# Side-chain substitutions in a minibinder against Taylorella HscB

The binding site on the chaperone protein HscB from Taylorella poses a problem of mixed chemistry. Its largely helical surface sets aromatic and aliphatic side chains beside charged ones, so a binder has to cover nonpolar surface without stranding polar groups away from water.

Target sequence: MNYFELLKVPQKFEIDEVELENAWREATSKVHPDRFATASASEKKVALSWASLINEAYSKLKNDATRGFYLCELNDINLNTPVSGEFLATQMLWHEQLEEYSNDKPKLRTLANEINEKKSDLIACITELIDHKADYEKAFSKLQQLQYIQKILSLIESRL

Starting design, a 63-residue minibinder: MSFKDFKSPEELTDALLEDQREILEEHYGEEEVKKIIEYLRKNPEALFDVTIEILTYIAEKRQ

This is the structural model for those sequences.
């Protein structure tokens, strides 16, 4: 059983976020403690294990990068390759700009906008590779970039 | 991200079935438990709903 099957949502990179949230709410309601008030210790343990698993599944599928990597693993793609030297140079540039703009919120917003445009392009590319071409190997390198972009955007947001 | 935070669908199913076996053995005969476990292993998409049905049935029987 995989997390898409658990939540009864399509096994795809492109998702409907409202559909995913509704699936999570429905599943969590089925394991609500009130339903098992008279349950044995073993039965309560099973219900708690399911509640934990439902939340893990939602967390994994809600985030674009972790959802993409999960799809790669489900298709036997688990690469241990470094990011490209070109993208490594981009990472270094963005960190330098983040440090330079640390006290300049207008410049931080401009940097965030630039990085968000790159994020949108990556998401469109990964969607095509996974959902239309089933090219998980090429998608994996794009997902590594997306994961880094999520981290740098989070860092920028914390300073705004 | 490329390291061992992935549990395969089979490993996940096996872990959940082990917990379910304990409960089933308290309430059903050995052959019934075997049939239920074989069904769920072949139909892992049903595992959550069937587990909740069993737990609900057991709770209702206690009243």
């Amino acid at each position: 059983m995989n997390y898409f099957e658990l939540l009864k949502v399509p096994q795809k990179f492109e998702i409907d976020e409202v559909e995913l949230e509704n699936a999570w709410r429905e599943a969590t309601s089925k394991v609500h403690p009130d339903r098992f008030a008279t349950a044995s210790a073993s039965e309560k343990k099973v219900a708690l294990s399911w509640a934990s698993l439902i939340n893990e599944a939602y967390s994994k599928l809600k985030n674009d990068a972790t959802r993409g990597f999960y799809l790669c693993e489900l298709n036997d793609i688990n690469l241990n390759t470094p990011v490209s030297g070109e993208f490594l140079a981009t990472q270094m540039l963005w960190h330098e700009q983040l440090e330079e703009y640390s006290n300049d919120k207008p410049k931080l917003r401009t940097l965030a906008n630039e990085i968000n445009e790159k994020k949108s392009d990556l998401i469109a590319c990964i969607t095509e590779l996974i959902d239309h071409k089933a090219d998980y190997e090429k998608a994996f390198s794009k997902l590594q970039q997306l994961q880094y972009i999520q981290k740098i955007l989070s860092l920028i947001e914390s300073r705004l | 991200m490329s390291f061992k935070d992935f549990k395969s669908p089979e490993e996940l199913t096996d872990a959940l079935l082990e917990d379910q076996r304990e409960i089933l053995e308290e309430h059903y005969g050995e052959e019934e438990v075997k049939k239920i476990i074989e069904y769920l292993r072949k139909n892992p998409e049903a595992l959550f709903d069937v587990t909740i049905e069993i737990l609900t049935y057991i709770a209702e029987k206690r009243q």

All structures and binding effects described here were computed, and none was measured. Each candidate was built from and compared with the reference, meaning the best design at that point. Residues of HscB are marked as the target's; all others belong to the binder.

## 1. I58V

The I58V candidate's predicted grip on the target was far looser than that of the starting design. I58, in helix 3, had only grazed target E43, and the valine version could not be placed reliably on the target. So marginal a contact did not explain the cost of removing one methylene group. I58 was kept.

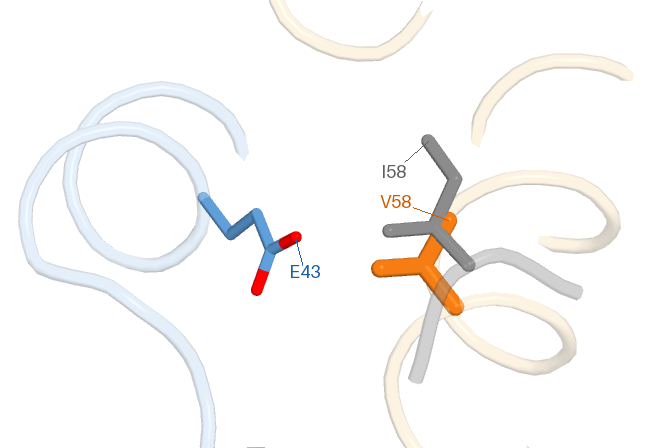
I58V is shown near target E43, with the old side chain in gray, the new one in orange and the target in blue. Each close-up shows one of several predicted models, with close polar atoms joined by dashes; the text follows the consensus of the predictions, so the two can differ.

## 2. L16E and L55M

Modelled binding after L16E and L55M was greatly reduced. L16 in helix 1 had rested against target W50 and L53, and L55 in helix 3 against target F36 and E43. No dependable bound arrangement emerged for the candidate. A carboxylate facing nonpolar side chains was a plausible cause, but its effect could not be separated from that of the methionine. Both substitutions were dropped.

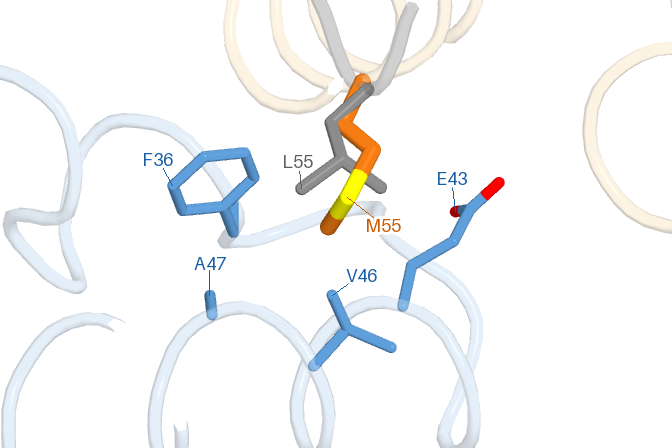
L55M is shown with target F36, E43, V46 and A47.

## 3. D19E

Following D19E, predicted binding was enhanced. D19 in helix 1 had formed a salt bridge with target K45, whereas E19 lay against target V46 and hydrogen-bonded to target S49. The extra methylene probably supplied useful reach and packing surface while preserving the charge. Elsewhere, E26 was no longer close to the like-charged target E43, although E45 now approached target E5. This candidate became the reference.

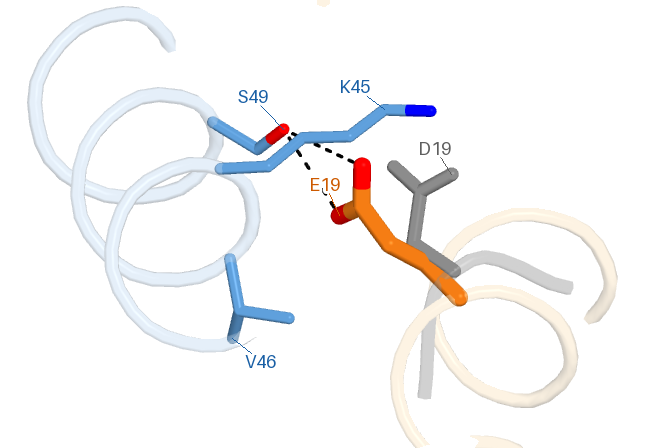
D19E is shown with target K45, V46 and S49.

## 4. F3W and A59E

With F3W and A59E applied, association with the target was expected to weaken sharply. The loop residue F3 had touched target L53, and W3 reached target S49 as well. A59 in helix 3 had no consistent partner, while E59 met target F36 and T38 and hydrogen-bonded to the latter's side chain and backbone. R62 also gained a hydrogen bond to that backbone. These added contacts did not account for the decline, and the pair was discarded.

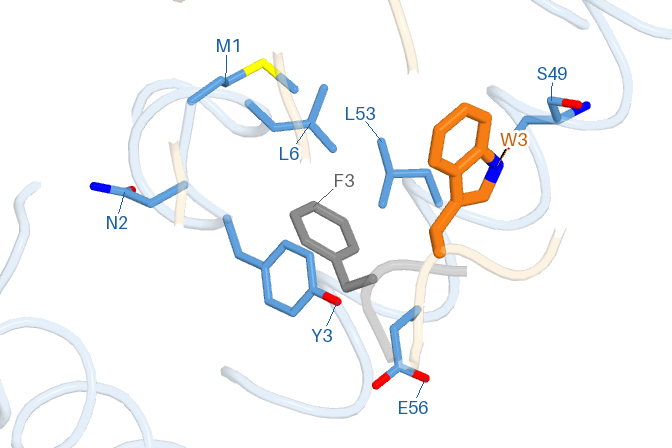
F3W is shown with nearby target residues, including S49, L53 and E56.

## 5. L47E

The L47E candidate was classed as strongly affinity-lowering in the predictions. L47 in helix 3 had lain against target W50, and with glutamate there the binder's placement became uncertain. Leucine can cover an indole ring at little cost, whereas a carboxylate would presumably have to shed water with no positive charge to compensate. The reference stood.

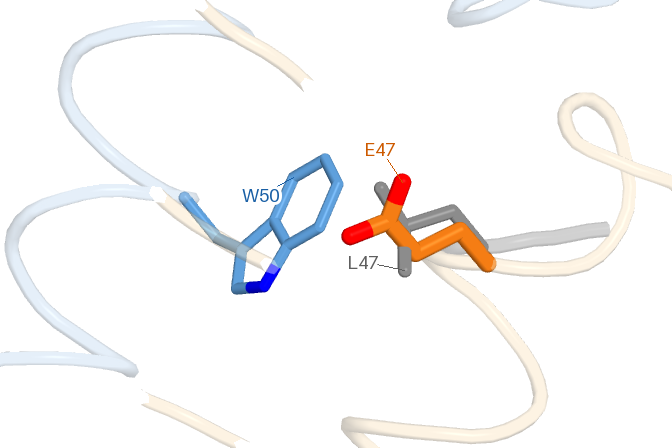
L47E is shown beside target W50.

## 6. L47I

Set against the reference, the L47I candidate was inferior in computed binding. I47 still contacted target W50. Elsewhere, K4 met target E56, H27 hydrogen-bonded to target E43, and the like-charge pairing of E26 with target E43 returned as that of E45 with target E5 disappeared. Because isoleucine branches closer to the backbone than leucine does, the result suggested that shape mattered here as well as hydrophobicity. L47 was retained.

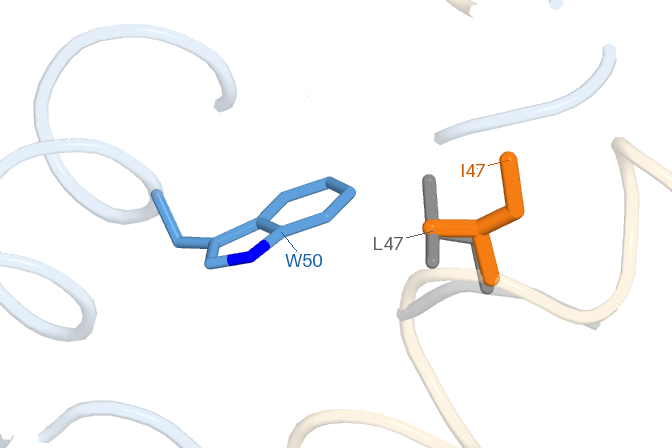
L47I is shown beside target W50.

## 7. L16Q and F48Y

With L16Q and F48Y, the modelled hold on the target was much looser than before. F48 in helix 3 had nestled among target A27, K30, V31, W50 and I54, while L16 covered target W50 and L53. The candidate yielded no trustworthy complex. Both substitutions brought polar groups to largely nonpolar surroundings, so either or both could have been responsible. Neither was carried forward.

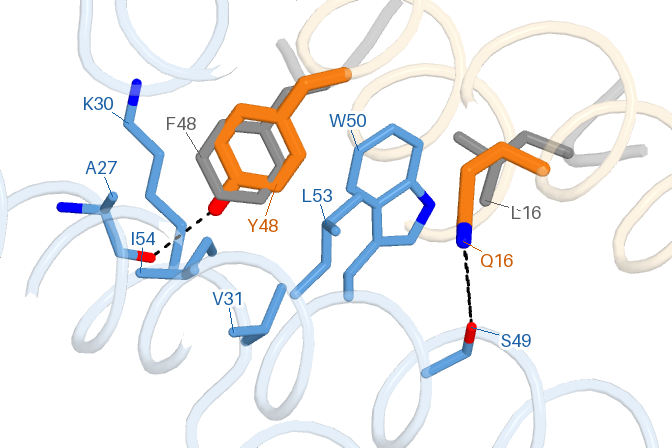
F48Y and L16Q are shown with target A27, K30, V31, S49, W50, L53 and I54.

## 8. F3W

Predicted binding after F3W alone was essentially unchanged. Like phenylalanine, W3 touched target L53, and it added contacts with target S52 and E56 and a hydrogen bond to the backbone of target S49. The larger ring brought no evident benefit, and F3 stayed. By inference, the loss in candidate 4 had come from A59E or from the combination.

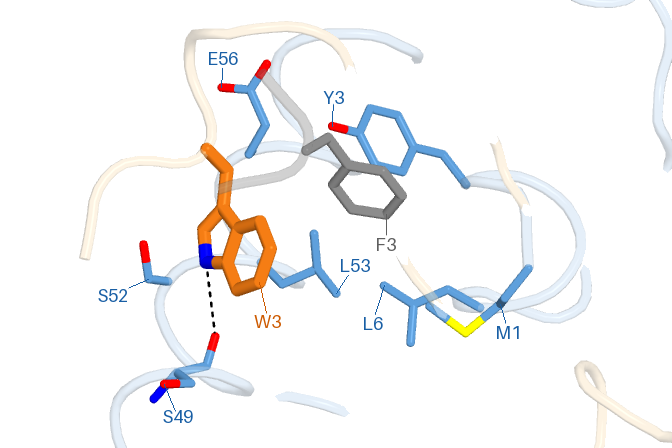
F3W is shown with nearby target residues, including S49, S52, L53 and E56.

## 9. T56D

Following T56D, computed binding was enhanced. T56 in helix 3 had hydrogen-bonded to target R35, and D56 formed a salt bridge with the same residue. Aspartate's flat, oxygen-bearing end group may have suited the arginine and its surroundings better than a hydroxyl did, through shape, charge or both. T56D joined D19E in the reference.

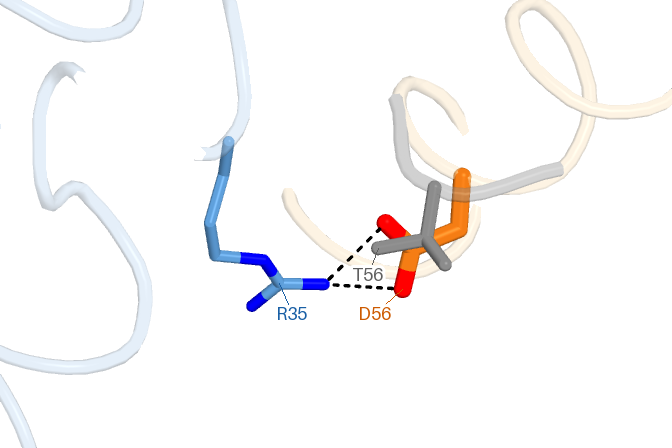
T56D is shown beside target R35.

## 10. R62K

When R62K was applied, the interaction with the target was predicted to weaken. K62, near the end of helix 3, preserved the salt bridge with target E43. I58 gained contact with that glutamate, but the like-charged E26 also drew near it, and F3 lost contact with target S49. Arginine's broader hydrogen-bonding group may have served better than lysine's amine, although the shifts elsewhere could also have contributed. R62 was kept.

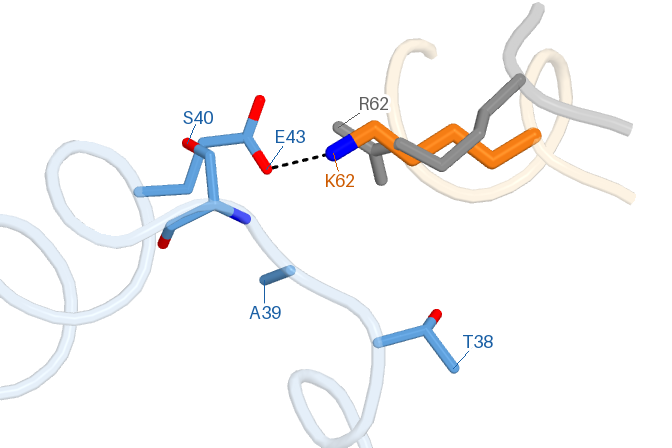
R62K is shown with target T38, A39, S40 and E43.

## 11. D56S

The predictions marked D56S as affinity-lowering. The salt bridge with target R35 gave way to a hydrogen bond from serine, like the one threonine had made. Both hydroxyl residues had thus fared worse than aspartate, which suggested that a short hydroxyl side chain was a poorer match for this spot. D56 remained.

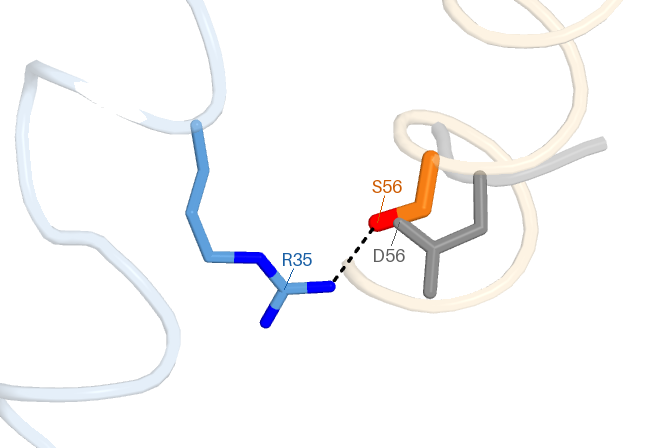
D56S is shown beside target R35.

## 12. I23V and T51S

Compared with the reference, the candidate carrying I23V and T51S was superior in predicted binding. In helix 1, the smaller V23 kept contact with target S42 and E43 but gave up target V46. In helix 3, S51 lay against target W50 as threonine had, and added a hydrogen bond to it.

Elsewhere, E22 gained a salt bridge with target K45, E26 hydrogen-bonded to target S42 while nearing the like-charged target E43, and I52 drew away from target K30. Trimming both side chains may have let the helices settle into better polar contacts, but neither substitution could be credited separately. Both entered the reference.

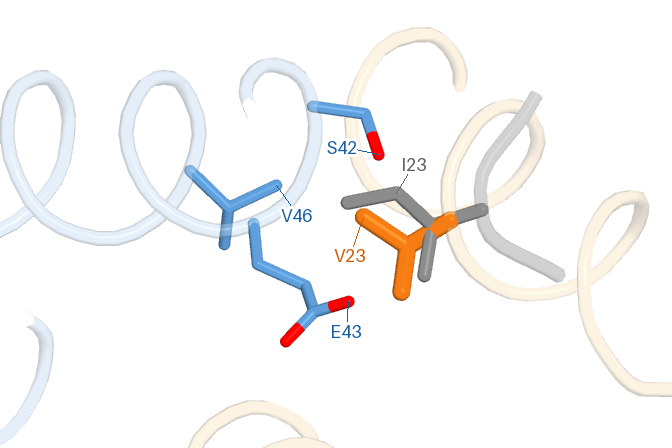
I23V is shown with target S42, E43 and V46.

## 13. T13V

The T13V candidate's computed grip was far looser than the reference's. T13 in helix 1 had hydrogen-bonded to the backbone of target M1, whereas V13 merely brushed target W50. P9 lost its backbone hydrogen bond with target M1 and its contact with target N2, and F3 left target S49, although I52 regained target K30. Valine is close to threonine in shape but lacks the hydroxyl, so that group probably helped secure the target's N-terminus. T13 was retained.

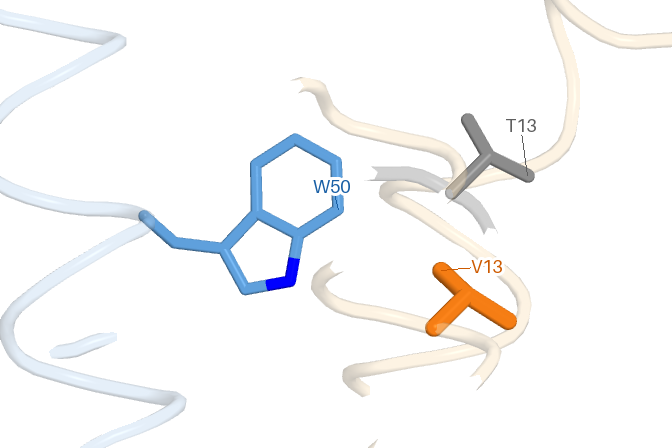
T13V is shown near target W50, with the old binder superimposed on the new pose.

## 14. I52R

Expected binding after I52R was greatly reduced. I52 in helix 3 had made only glancing contact with target K30, V31 and W50, and the arginine version had no well-defined position on the target. A long cationic side chain might have crowded this space or been repelled by target K30. The substitution was rejected.

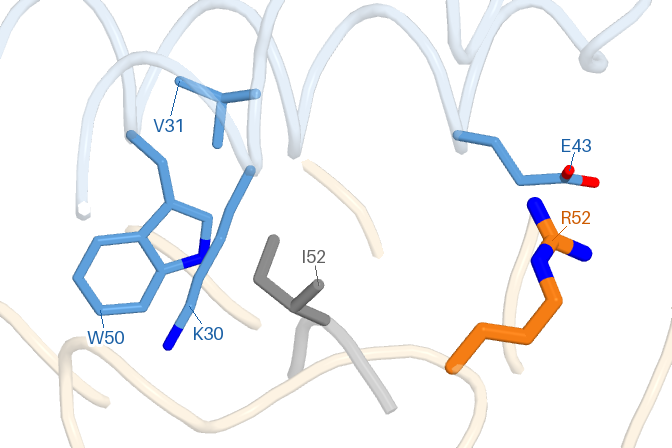
I52R is shown with target K30, V31, E43 and W50, with the candidate superimposed on the earlier design's pose.

## 15. A59E

Following A59E alone, modelled binding was practically unaltered. Alanine had lacked a steady partner, and E59 sat near the like-charged target E43 at no apparent net cost. Neither substitution from candidate 4 had therefore been harmful by itself. That pointed to the combination, although the reference had also changed in the meantime. A59 was kept.

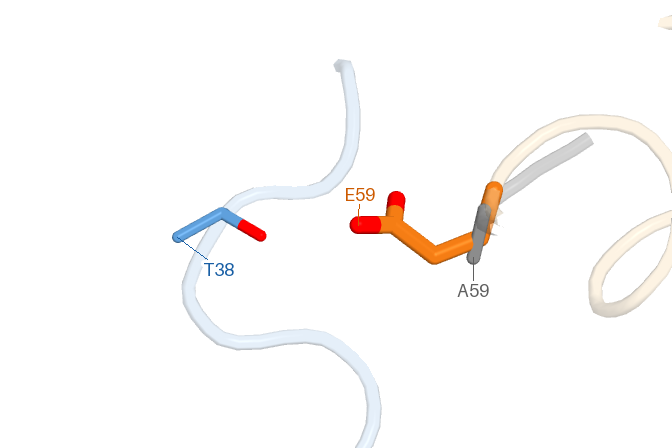
A59E is shown near target T38.

## 16. F3W

When F3W was applied to the updated reference, binding was expected to persist at about the same strength. F3 had touched target S49; W3 kept that contact, hydrogen-bonded to the same residue's backbone and reached target S52 and L53. As in candidate 8, broader contact from this loop offered no computed advantage, and the substitution was not adopted.

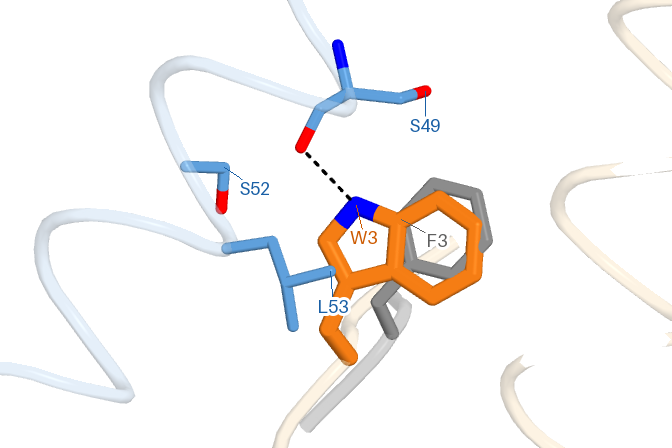
F3W is shown with target S49, S52 and L53.

## 17. D56N

The D56N candidate was predicted to be roughly affinity-preserving. The salt bridge disappeared, and N56 only skimmed target R35, so the contacts did not explain the tolerance. Charge alone was therefore unlikely to account for aspartate's advantage over threonine and serine. The shape shared by aspartate and asparagine may have mattered more, or the salt bridge may have counted for less after I23V and T51S. D56 stayed.

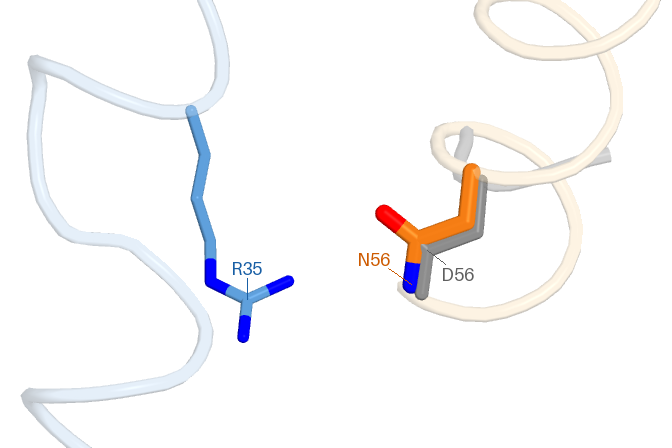
D56N is shown beside target R35.

## 18. I52V

Set against the reference, the I52V candidate was nearly indistinguishable in modelled binding. V52 settled against target K30, which isoleucine had only grazed, and V23 took over contact with target V46 from L55. Together with I52R, this suggested that the position tolerated a smaller aliphatic group much more readily than a long charged one. I52 was retained.

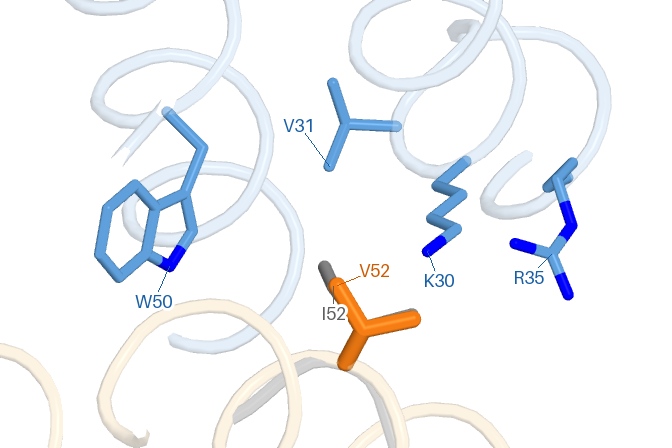
I52V is shown with target K30, V31, R35 and W50.

## 19. P44L

The P44L candidate's predicted hold on the target was much looser than before. P44, at the start of helix 3, had rested against target M1, and no reliable binding geometry was obtained with leucine. Proline restricts the backbone and often suits the first turn of a helix, so the loss may have reflected altered local structure or leucine's greater bulk. P44 was kept.

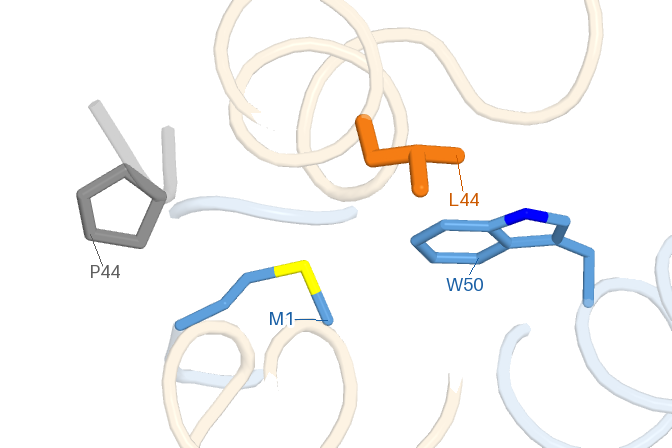
P44L is shown with target M1 and W50, with the candidate superimposed on the earlier design's pose.

## Final design and the preferences of the site

The best design was candidate 12, which carried D19E, I23V, T51S and T56D. Its predicted binding was far better than that of the starting design, and its interface was modelled with confidence.

Final sequence: MSFKDFKSPEELTDALLEEQREVLEEHYGEEEVKKIIEYLRKNPEALFDVSIEILDYIAEKRQ

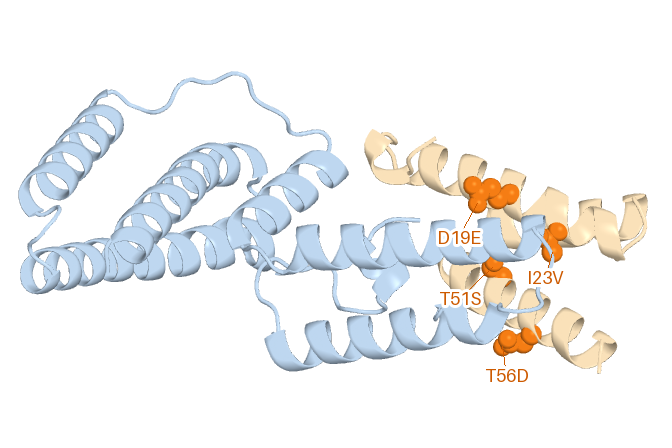
The whole final complex is shown with the target in pale blue, the binder in pale orange and the side chains that differ from the start as orange spheres.

The predictions favored a nonpolar core around target W50, with leucines at binder positions 16 and 47 and F48 lodged among target L6, A27, K30, V31, W50 and I54. L12 and L55 extended this packing, and the smaller V23 and S51 were favored as a pair. At the target's N-terminus, where P9 also made contact, the preferred features were a hydroxyl at position 13 and proline at 44.

Around the core, the predictions favored glutamate at 19 for target S49, arginine over lysine at 62 for target E43, and aspartate at 56 near target R35, where asparagine did about as well. E22 paired with target K45 and D49 with target K8 and K30, although neither position was varied.

The predictions argued against glutamate or isoleucine at 47, arginine at 52, valine at 13 or 58, and leucine at 44. Polar replacements at 16 and 48 were also disfavored, but were tested only in double substitutions. Enlarging positions 3 and 59 gave no computed benefit singly and a large loss together, so additional contacts alone were a poor guide to predicted affinity.